Mutating a nanobody against peptidyl-tRNA hydrolase

The target is a eukaryotic peptidyl-tRNA hydrolase: MNRLRAGILEECKLVLVVRTDLKMDKGKIAAQCSHATLACYKAMQKQNPSLLQHWERYGQTKVALKISTEEEMLALERRAKSAGLCARSILDAGRTQIAAGSRTVLGIGPGPVKLVDQITGHLKLL

The starting nanobody, numbered sequentially rather than by an antibody scheme: QVQLQESGGGLVQAGGSLRLSCAASGRTSGIRIVGWFRQAPGKEREFVAAIVSVNDFTYDADSVKGRFAISRDNAKNTVYLQMNSLKPEDTAVYYCAALVAEITGGYLRYELYWGQGTQVTVSS

This is the structural model for those sequences.
Amino acid sequence: MNRLRAGILEECKLVLVVRTDLKMDKGKIAAQCSHATLACYKAMQKQNPSLLQHWERYGQTKVALKISTEEEMLALERRAKSAGLCARSILDAGRTQIAAGSRTVLGIGPGPVKLVDQITGHLKLL
Amino acid sequence: QVQLQESGGGLVQAGGSLRLSCAASGRTSGIRIVGWFRQAPGKEREFVAAIVSVNDFTYDADSVKGRFAISRDNAKNTVYLQMNSLKPEDTAVYYCAALVAEITGGYLRYELYWGQGTQVTVSS
Repeated sequence: MNRLRAGILEECKLVLVVRTDLKMDKGKIAAQCSHATLACYKAMQKQNPSLLQHWERYGQTKVALKISTEEEMLALERRAKSAGLCARSILDAGRTQIAAGSRTVLGIGPGPVKLVDQITGHLKLL
Repeated sequence: QVQLQESGGGLVQAGGSLRLSCAASGRTSGIRIVGWFRQAPGKEREFVAAIVSVNDFTYDADSVKGRFAISRDNAKNTVYLQMNSLKPEDTAVYYCAALVAEITGGYLRYELYWGQGTQVTVSS
């Protein structure tokens, strides 16, 4: 089984990719990123608990990045999964600001920073 | 850019103690992890101990557990390796390394920096 591992001097991070084209306010972004964090956490508890523990012990680093289209977000999700990373999209329930079912935030990881950067290193910080 | 300078090496008898220091200078706010490695002649560099900057979580190699302790002085940007109960097989050049997160142009990047090393010699 080819599970991802991280070396002792290697940091892991959880990346939260935010759709800025949806014009969500700060509170909505915070809530959607929180949903993505929990979705990735719960998935990683099953998928790779030792890598999750590494990320937790090393401070649970989270990095918020921005993109402007759903098409790009879907491509990132596919690339992350092909690389063996956990990836989870958050679909909004439609209670405020944006249409129901909008794909608002993509969580990738937690995973080794070098591998995560291959997927999202071209994106700017939010 | 981060510069790392090791100090505190020297000659010590078996059973003795030394404390190594790794002083960081430059853009030190991005340091995420600091580790100690060692390399004996004819051998590959091996991990010794590491400390995580955000929460001071530490990890030690099995070969030094119970004998070496890594710690950090936040005020001085300095990481220490306390080495007790030294053995001749601990003889090596000891290197400090730091994983640094840097932001340039809105992009987050990671770099690994190494010190020049300090010699530790344990006589029997």

All structures and effects here are computed rather than measured, with each effect judged by comparing how predicted interfaces score.

1. Problem: The starting nanobody is our first working design. Its G35, in CDR1, only grazes target L9, while G106, in CDR3, forms a backbone-to-backbone hydrogen bond with target L125. What happens when we make G35S and G106S together?

Solution: The mutant ranks lower, and the working design stays as it is. S35 still grazes L9, and S106 keeps the bond to L125 while adding contact with target K124, so the contacts do not explain the decline. Glycine can adopt backbone angles and fit spaces that serine cannot, which may matter at either position.

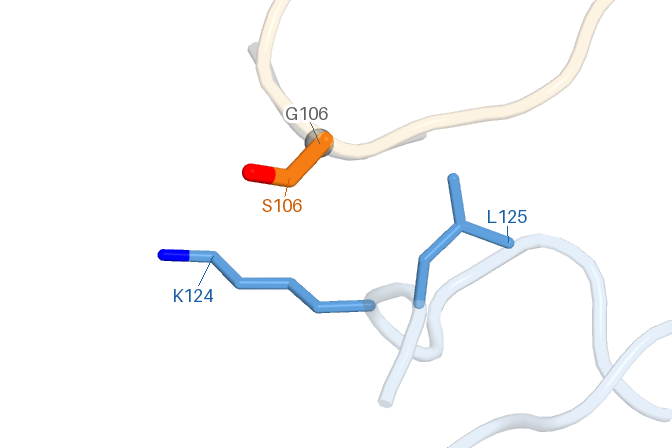
G106S beside target K124 and L125, with the old side chain in gray, the new one in orange and target residues in blue. Dashes in these pictures mark polar contacts in a single prediction; the discussion ignores those that don't recur across predictions.

2. Problem: In CDR3 of the binder, L99 rests against target E11. How does L99D fare?

Solution: Predicted binding is far weaker, and we discard the mutant. It cannot be placed on the target with confidence, so there are no reliable new contacts to read. A plausible cause is that aspartate brings a negative charge close to the negative E11.

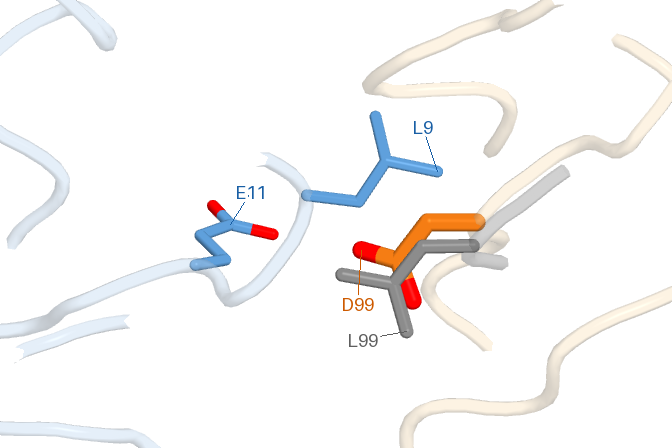
L99D with target L9 and E11.

3. Problem: Binder F57, in CDR2, lies against target R57 and Y58, and binder L108, in CDR3, lies against target V63. What do F57Y and L108H do as a pair?

Solution: This mutant is superior by the score and becomes the working design. Y57 keeps contact with target R57 and adds a hydrogen bond to it. H108 hydrogen-bonds to target K13, touches K13 and V113, and bonds through its backbone to D117. The surrounding loop resettles: the G106 backbone now bonds to target K13 and L123, and binder Y107 meets D117. In exchange, binder I33 and L99 lose contact with E11, and binder I103 with L125. The new hydrogen bonds probably outweigh the lost packing, although this mutant alone cannot divide the credit between its mutations.

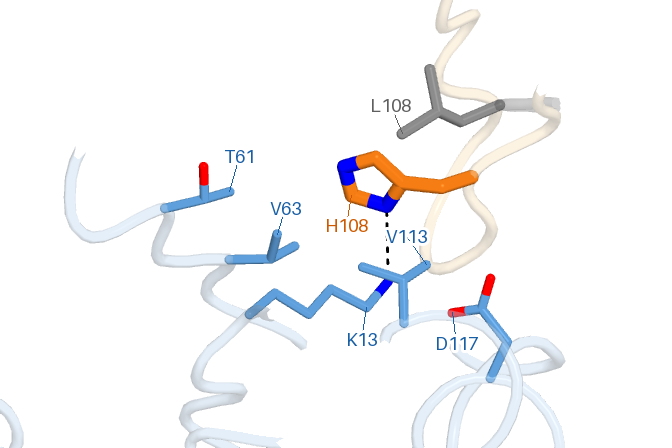
L108H with target K13, T61, V63, V113 and D117, the old binder overlaid on the new pose.

4. Problem: Binder Y57 now leans on target R57 and hydrogen-bonds to it. What follows from Y57Q?

Solution: The mutation is predicted to be neutral, and we keep the tyrosine. Q57 only brushes R57. Over in CDR3, G106 trades its bonds to target K13 and L123 for its earlier one to L125, Y107 moves from target D117 to H122, and I103 regains L125. Either the tyrosine's interactions contribute little, or the rearranged loop makes up for them.

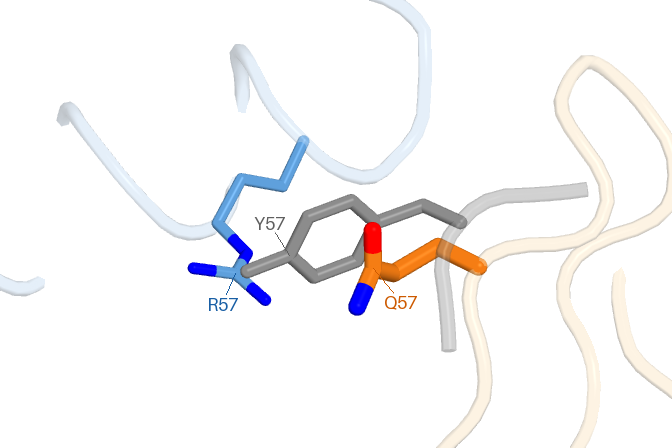
Y57Q beside target R57.

5. Problem: Binder H108 hydrogen-bonds to target K13, touches K13 and V113, and uses its backbone to bond with D117. What is the effect of H108D?

Solution: The mutant ranks worse and is set aside. D108 forms a salt bridge with K13 and keeps the backbone bond, and binder Y59 picks up contact with target R57. However, the V113 contact is gone, and the new carboxylate sits close to that of D117. Repulsion and lost packing likely cost more than the salt bridge returns. When placing a charge, we have to consider all of its neighbours.

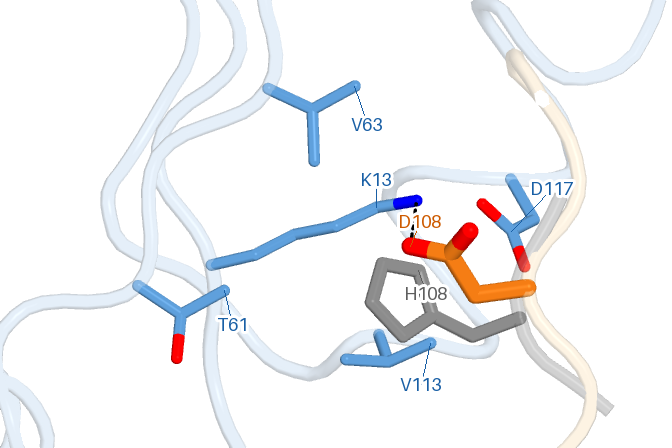
H108D among target K13, T61, V63, V113 and D117.

6. Problem: Binder V54, in CDR2, skims target Y58 and G59, and binder L99 now lies against target L9. Where do V54I and L99I leave us?

Solution: Predicted binding is about the same, so neither mutation is carried forward. Each isoleucine makes the same contacts as the residue it replaces, and binder R32 gains a hydrogen bond to the backbone of target Y58. These exchanges between similar hydrophobic side chains seem to offer the target little that is new.

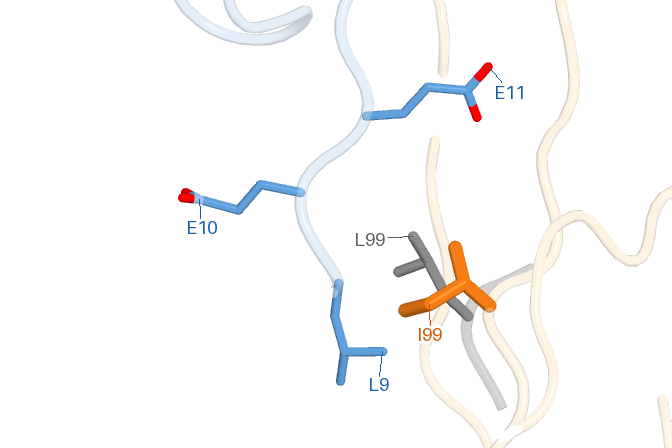
L99I with target L9, E10 and E11.

7. Problem: Binder R32, in CDR1, lies along target E11, forms a salt bridge with it and hydrogen-bonds to target T61. Binder Y59, in CDR2, contacts target I8 and Y58. How do R32M and Y59N compare with the working design?

Solution: The pair is predicted to be deleterious and is dropped. M32 and N59 make only glancing contact with those same partners, and the pose shifts. G106 loses its bonds to target K13 and L123, and Y107 leaves D117. Binder Y57, L99 and I103 gain contact with target Y58, E11 and L125, respectively. The missing salt bridge is a reasonable suspect, since methionine has no charge, but shortening residue 59 may also contribute.

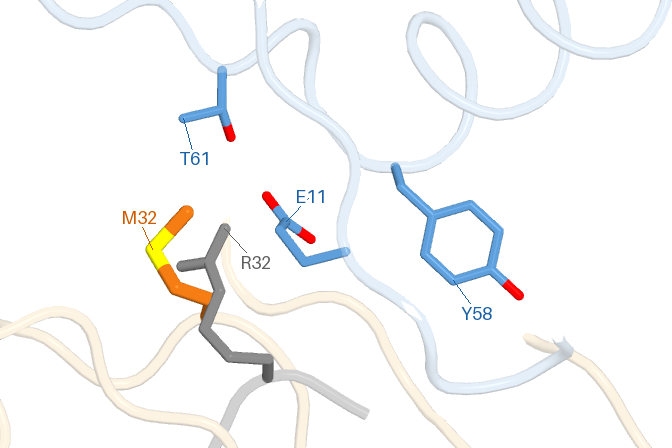
R32M with target E11, Y58 and T61.

8. Problem: In CDR3, binder Y110 hydrogen-bonds to target E11 and touches both E11 and V113. What does Y110R bring?

Solution: Predicted binding is stronger, and we adopt this mutant as the working design. R110 gives up E11, lies against target V113 and K114, and forms a salt bridge with D117. Elsewhere, R32 bonds to the backbone of target Y58, binder Y59 shifts from Y58 to R57, and I33 loses L9. Arginine probably suits this target helix because its long stalk can pack along the surface while its charged tip reaches the aspartate.

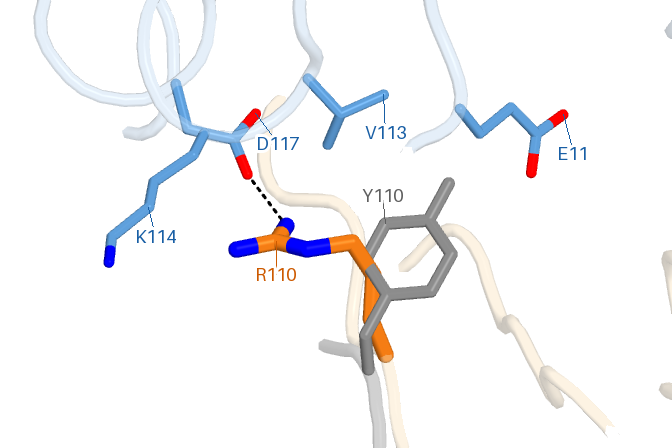
Y110R with target E11, V113, K114 and D117.

9. Problem: Binder V52, in CDR2, sits against target Y58. What comes of V52M?

Solution: The mutant ranks level with the working design, which keeps its valine. M52 contacts the same tyrosine. Binder I33 and L99 regain target L9 and E11, respectively, while R32 loses its bond to the Y58 backbone. The position appears to accept a longer hydrophobic side chain without profiting from it.

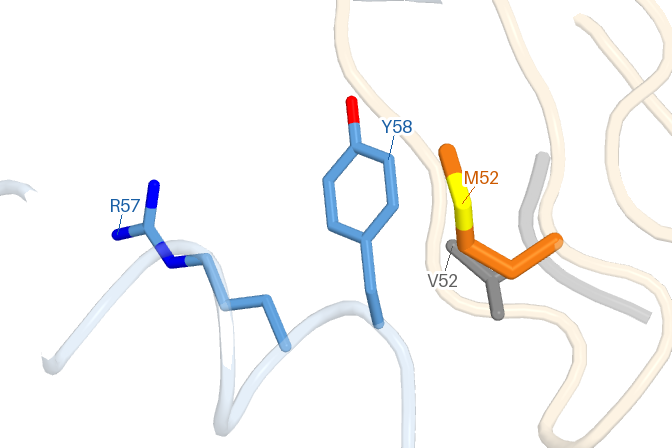
V52M beside target R57 and Y58.

10. Problem: Binder Y59 contacts target I8 and R57, while binder L99 is now only loosely in touch with target L9, E11 and Y58. What happens with Y59K and L99R?

Solution: The mutant ranks higher and takes over as the working design. K59 keeps the I8 contact, and R99 hydrogen-bonds to the backbone of L9. Binder I33 regains L9 and binder Y57 meets Y58, although R32 loses its bond to the Y58 backbone. Positive charge may suit position 99, near the acidic E10 and E11 of the target, which would also fit the result with aspartate. Still, R99 shows no salt bridge, and neither mutation is tested alone.

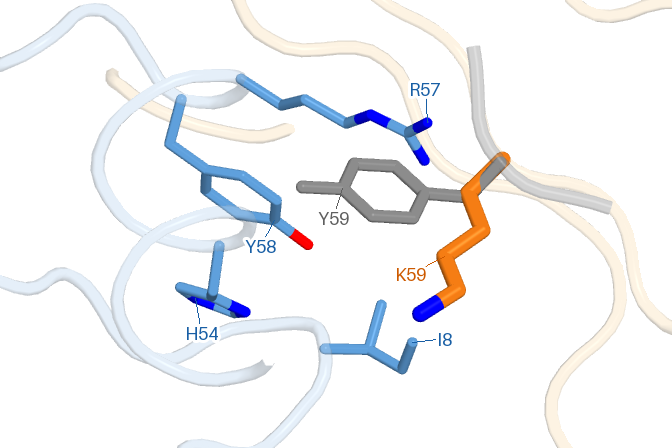
Y59K with target I8, H54, R57 and Y58.

11. Problem: Binder R32 still lies along target E11 and forms a salt bridge with it. What does R32T do?

Solution: The mutant is far inferior by the score, so arginine stays. T32 touches E11 and even hydrogen-bonds to it, but it is short and uncharged. This single mutation suggests that a neutral hydrogen bond cannot stand in for the salt bridge, in agreement with the earlier mutant containing R32M.

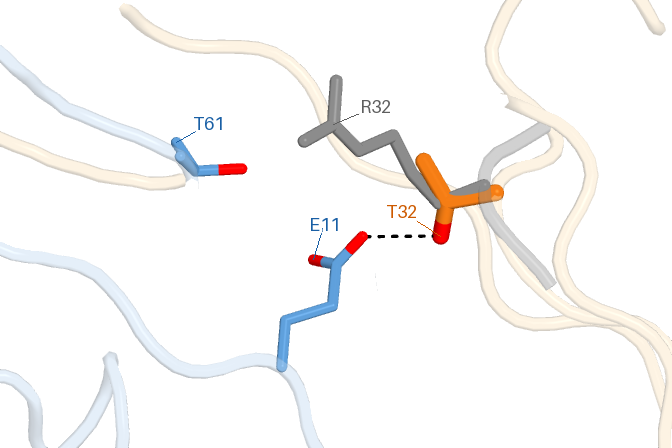
R32T with target E11 and T61.

12. Problem: Binder Y57 hydrogen-bonds to target R57 and lies against R57 and Y58. What if we return to the starting residue with Y57F?

Solution: Predicted binding is essentially unchanged, and Y57 remains in the working design. F57 keeps contact with both target residues and loses only the hydrogen bond. The hydroxyl therefore seems dispensable, as Y57Q also suggests. This points toward L108H as the main contributor in mutant 3, though the binder has changed since then.

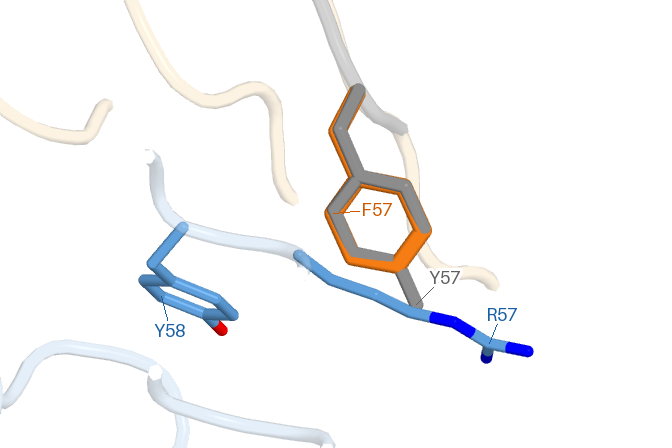
Y57F beside target R57 and Y58.

13. Problem: Binder Y57 has those same contacts with target R57 and Y58, and binder Y107, in CDR3, rests on target D117 and G121. How do Y57G and Y107T fare together?

Solution: The mutant ranks far worse and is not kept. G57 has no lasting contact with the target, whereas T107 still reaches D117 and G121. Binder K59 ends up near the like charge of target R57, and H108 gains contact with K13. Since glutamine is tolerated at 57, the loss of that ring alone is an unlikely explanation. Glycine may loosen CDR2, the charges may repel, or threonine may cover too little surface, and we cannot separate these possibilities.

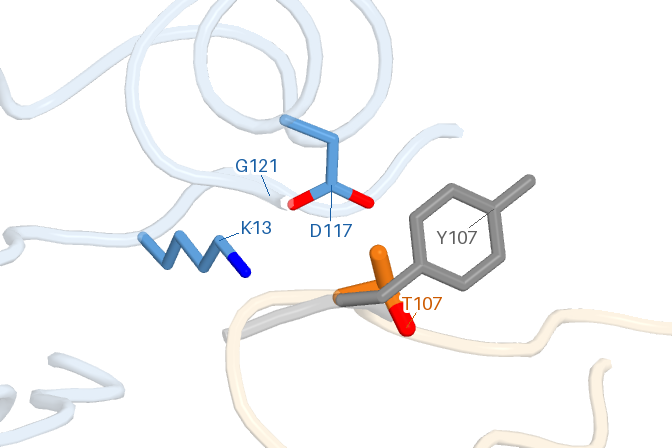
Y107T with target K13, D117 and G121.

14. Problem: In CDR1, binder I33 nestles against target L9 and Y58. What is the effect of I33F?

Solution: The mutation is predicted to be strongly deleterious, and we retain isoleucine. F33 touches the same residues, but R99 loses its bond to the L9 backbone. Binder F47 gains contact with L9, H108 gains K13, and Y107 swaps its packing against target G121 for a backbone bond. The ring may be too bulky for this spot and disturb its neighbours, although the contacts alone hardly explain so large a drop.

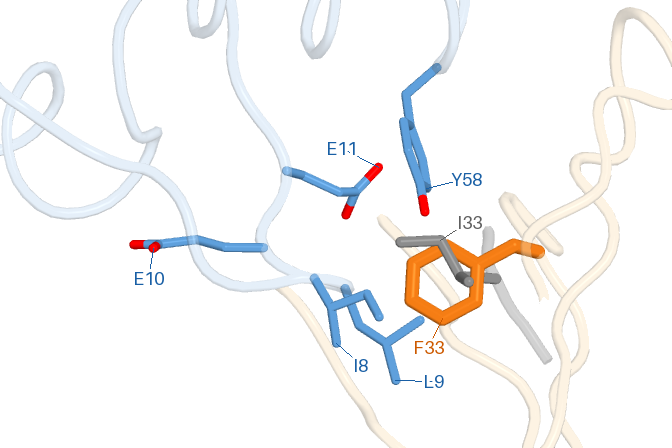
I33F among target I8, L9, E10, E11 and Y58.

15. Problem: The backbone of binder G106 hydrogen-bonds to target K13 and to the backbone of L123. What follows from G106Y?

Solution: Predicted binding is much weaker, and the working design stands. Y106 lies against target K124 and makes neither bond. H108 loses its V113 contact and its backbone bond to D117, while R110 loses K114 and gains a salt bridge with E11. A large side chain probably keeps this stretch of CDR3 from settling close to the target. A preference for glycine would also fit the mutant containing G106S.

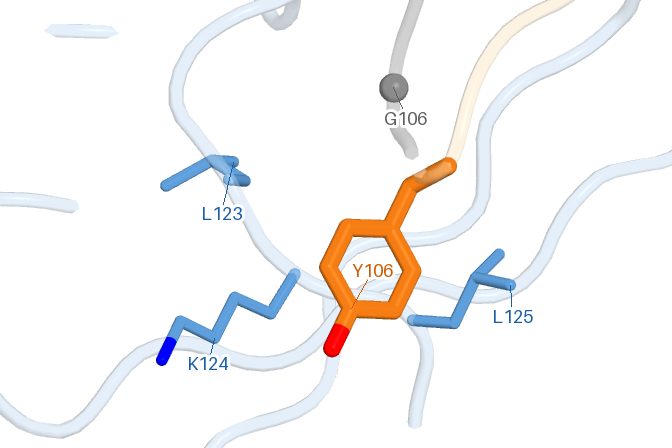
G106Y with target L123, K124 and L125, the old binder overlaid on the new pose.

The best design overall is mutant 10, which carries F57Y, Y59K, L99R, L108H and Y110R. It ranks far better than the start, and its interface is predicted with confidence.

Its sequence is: QVQLQESGGGLVQAGGSLRLSCAASGRTSGIRIVGWFRQAPGKEREFVAAIVSVNDYTKDADSVKGRFAISRDNAKNTVYLQMNSLKPEDTAVYYCAARVAEITGGYHRRELYWGQGTQVTVSS

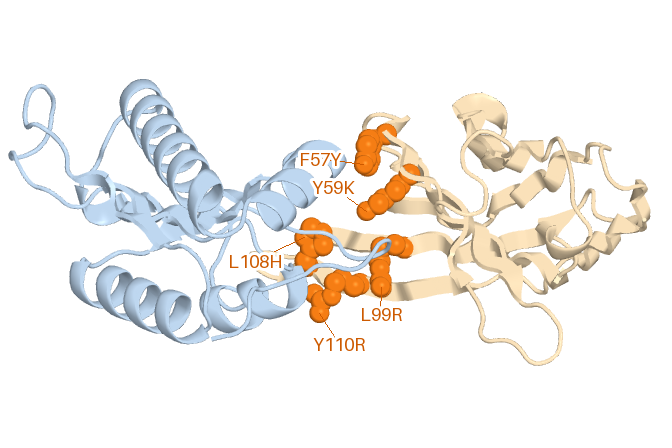
The whole final complex, with the target in pale blue, the binder in pale orange and the side chains that differ from the start as orange spheres.

What does this target want from a binder? The predictions favor arginines facing its acidic residues, at binder position 32 for E11 and at 110 for D117. They favor a CDR3 that lies close to the target, with G106 bonding through its backbone to K13 and L123, Y107 covering D117 and G121, and H108 touching V113 while its backbone bonds to D117. R99, which bonds to the L9 backbone, and K59, which touches I8, are favored as a pair.

Target I8, L9 and Y58 are met largely by hydrophobic side chains: binder I33, F37, F47, V52 and L112. Of these, only 33 and 52 are varied, with isoleucine preferred to phenylalanine at 33 and methionine tolerated at 52. Binder N55 bonds to the backbone of target R57, and position 57 of the binder accepts tyrosine, phenylalanine or glutamine.

The predictions argue against aspartate at 99 or 108, near the target's own acidic residues, against removing the charge at 32, and against aromatic bulk at 33 or 106. They also disfavor shrinking the tyrosines at 57 and 107 together to glycine and threonine.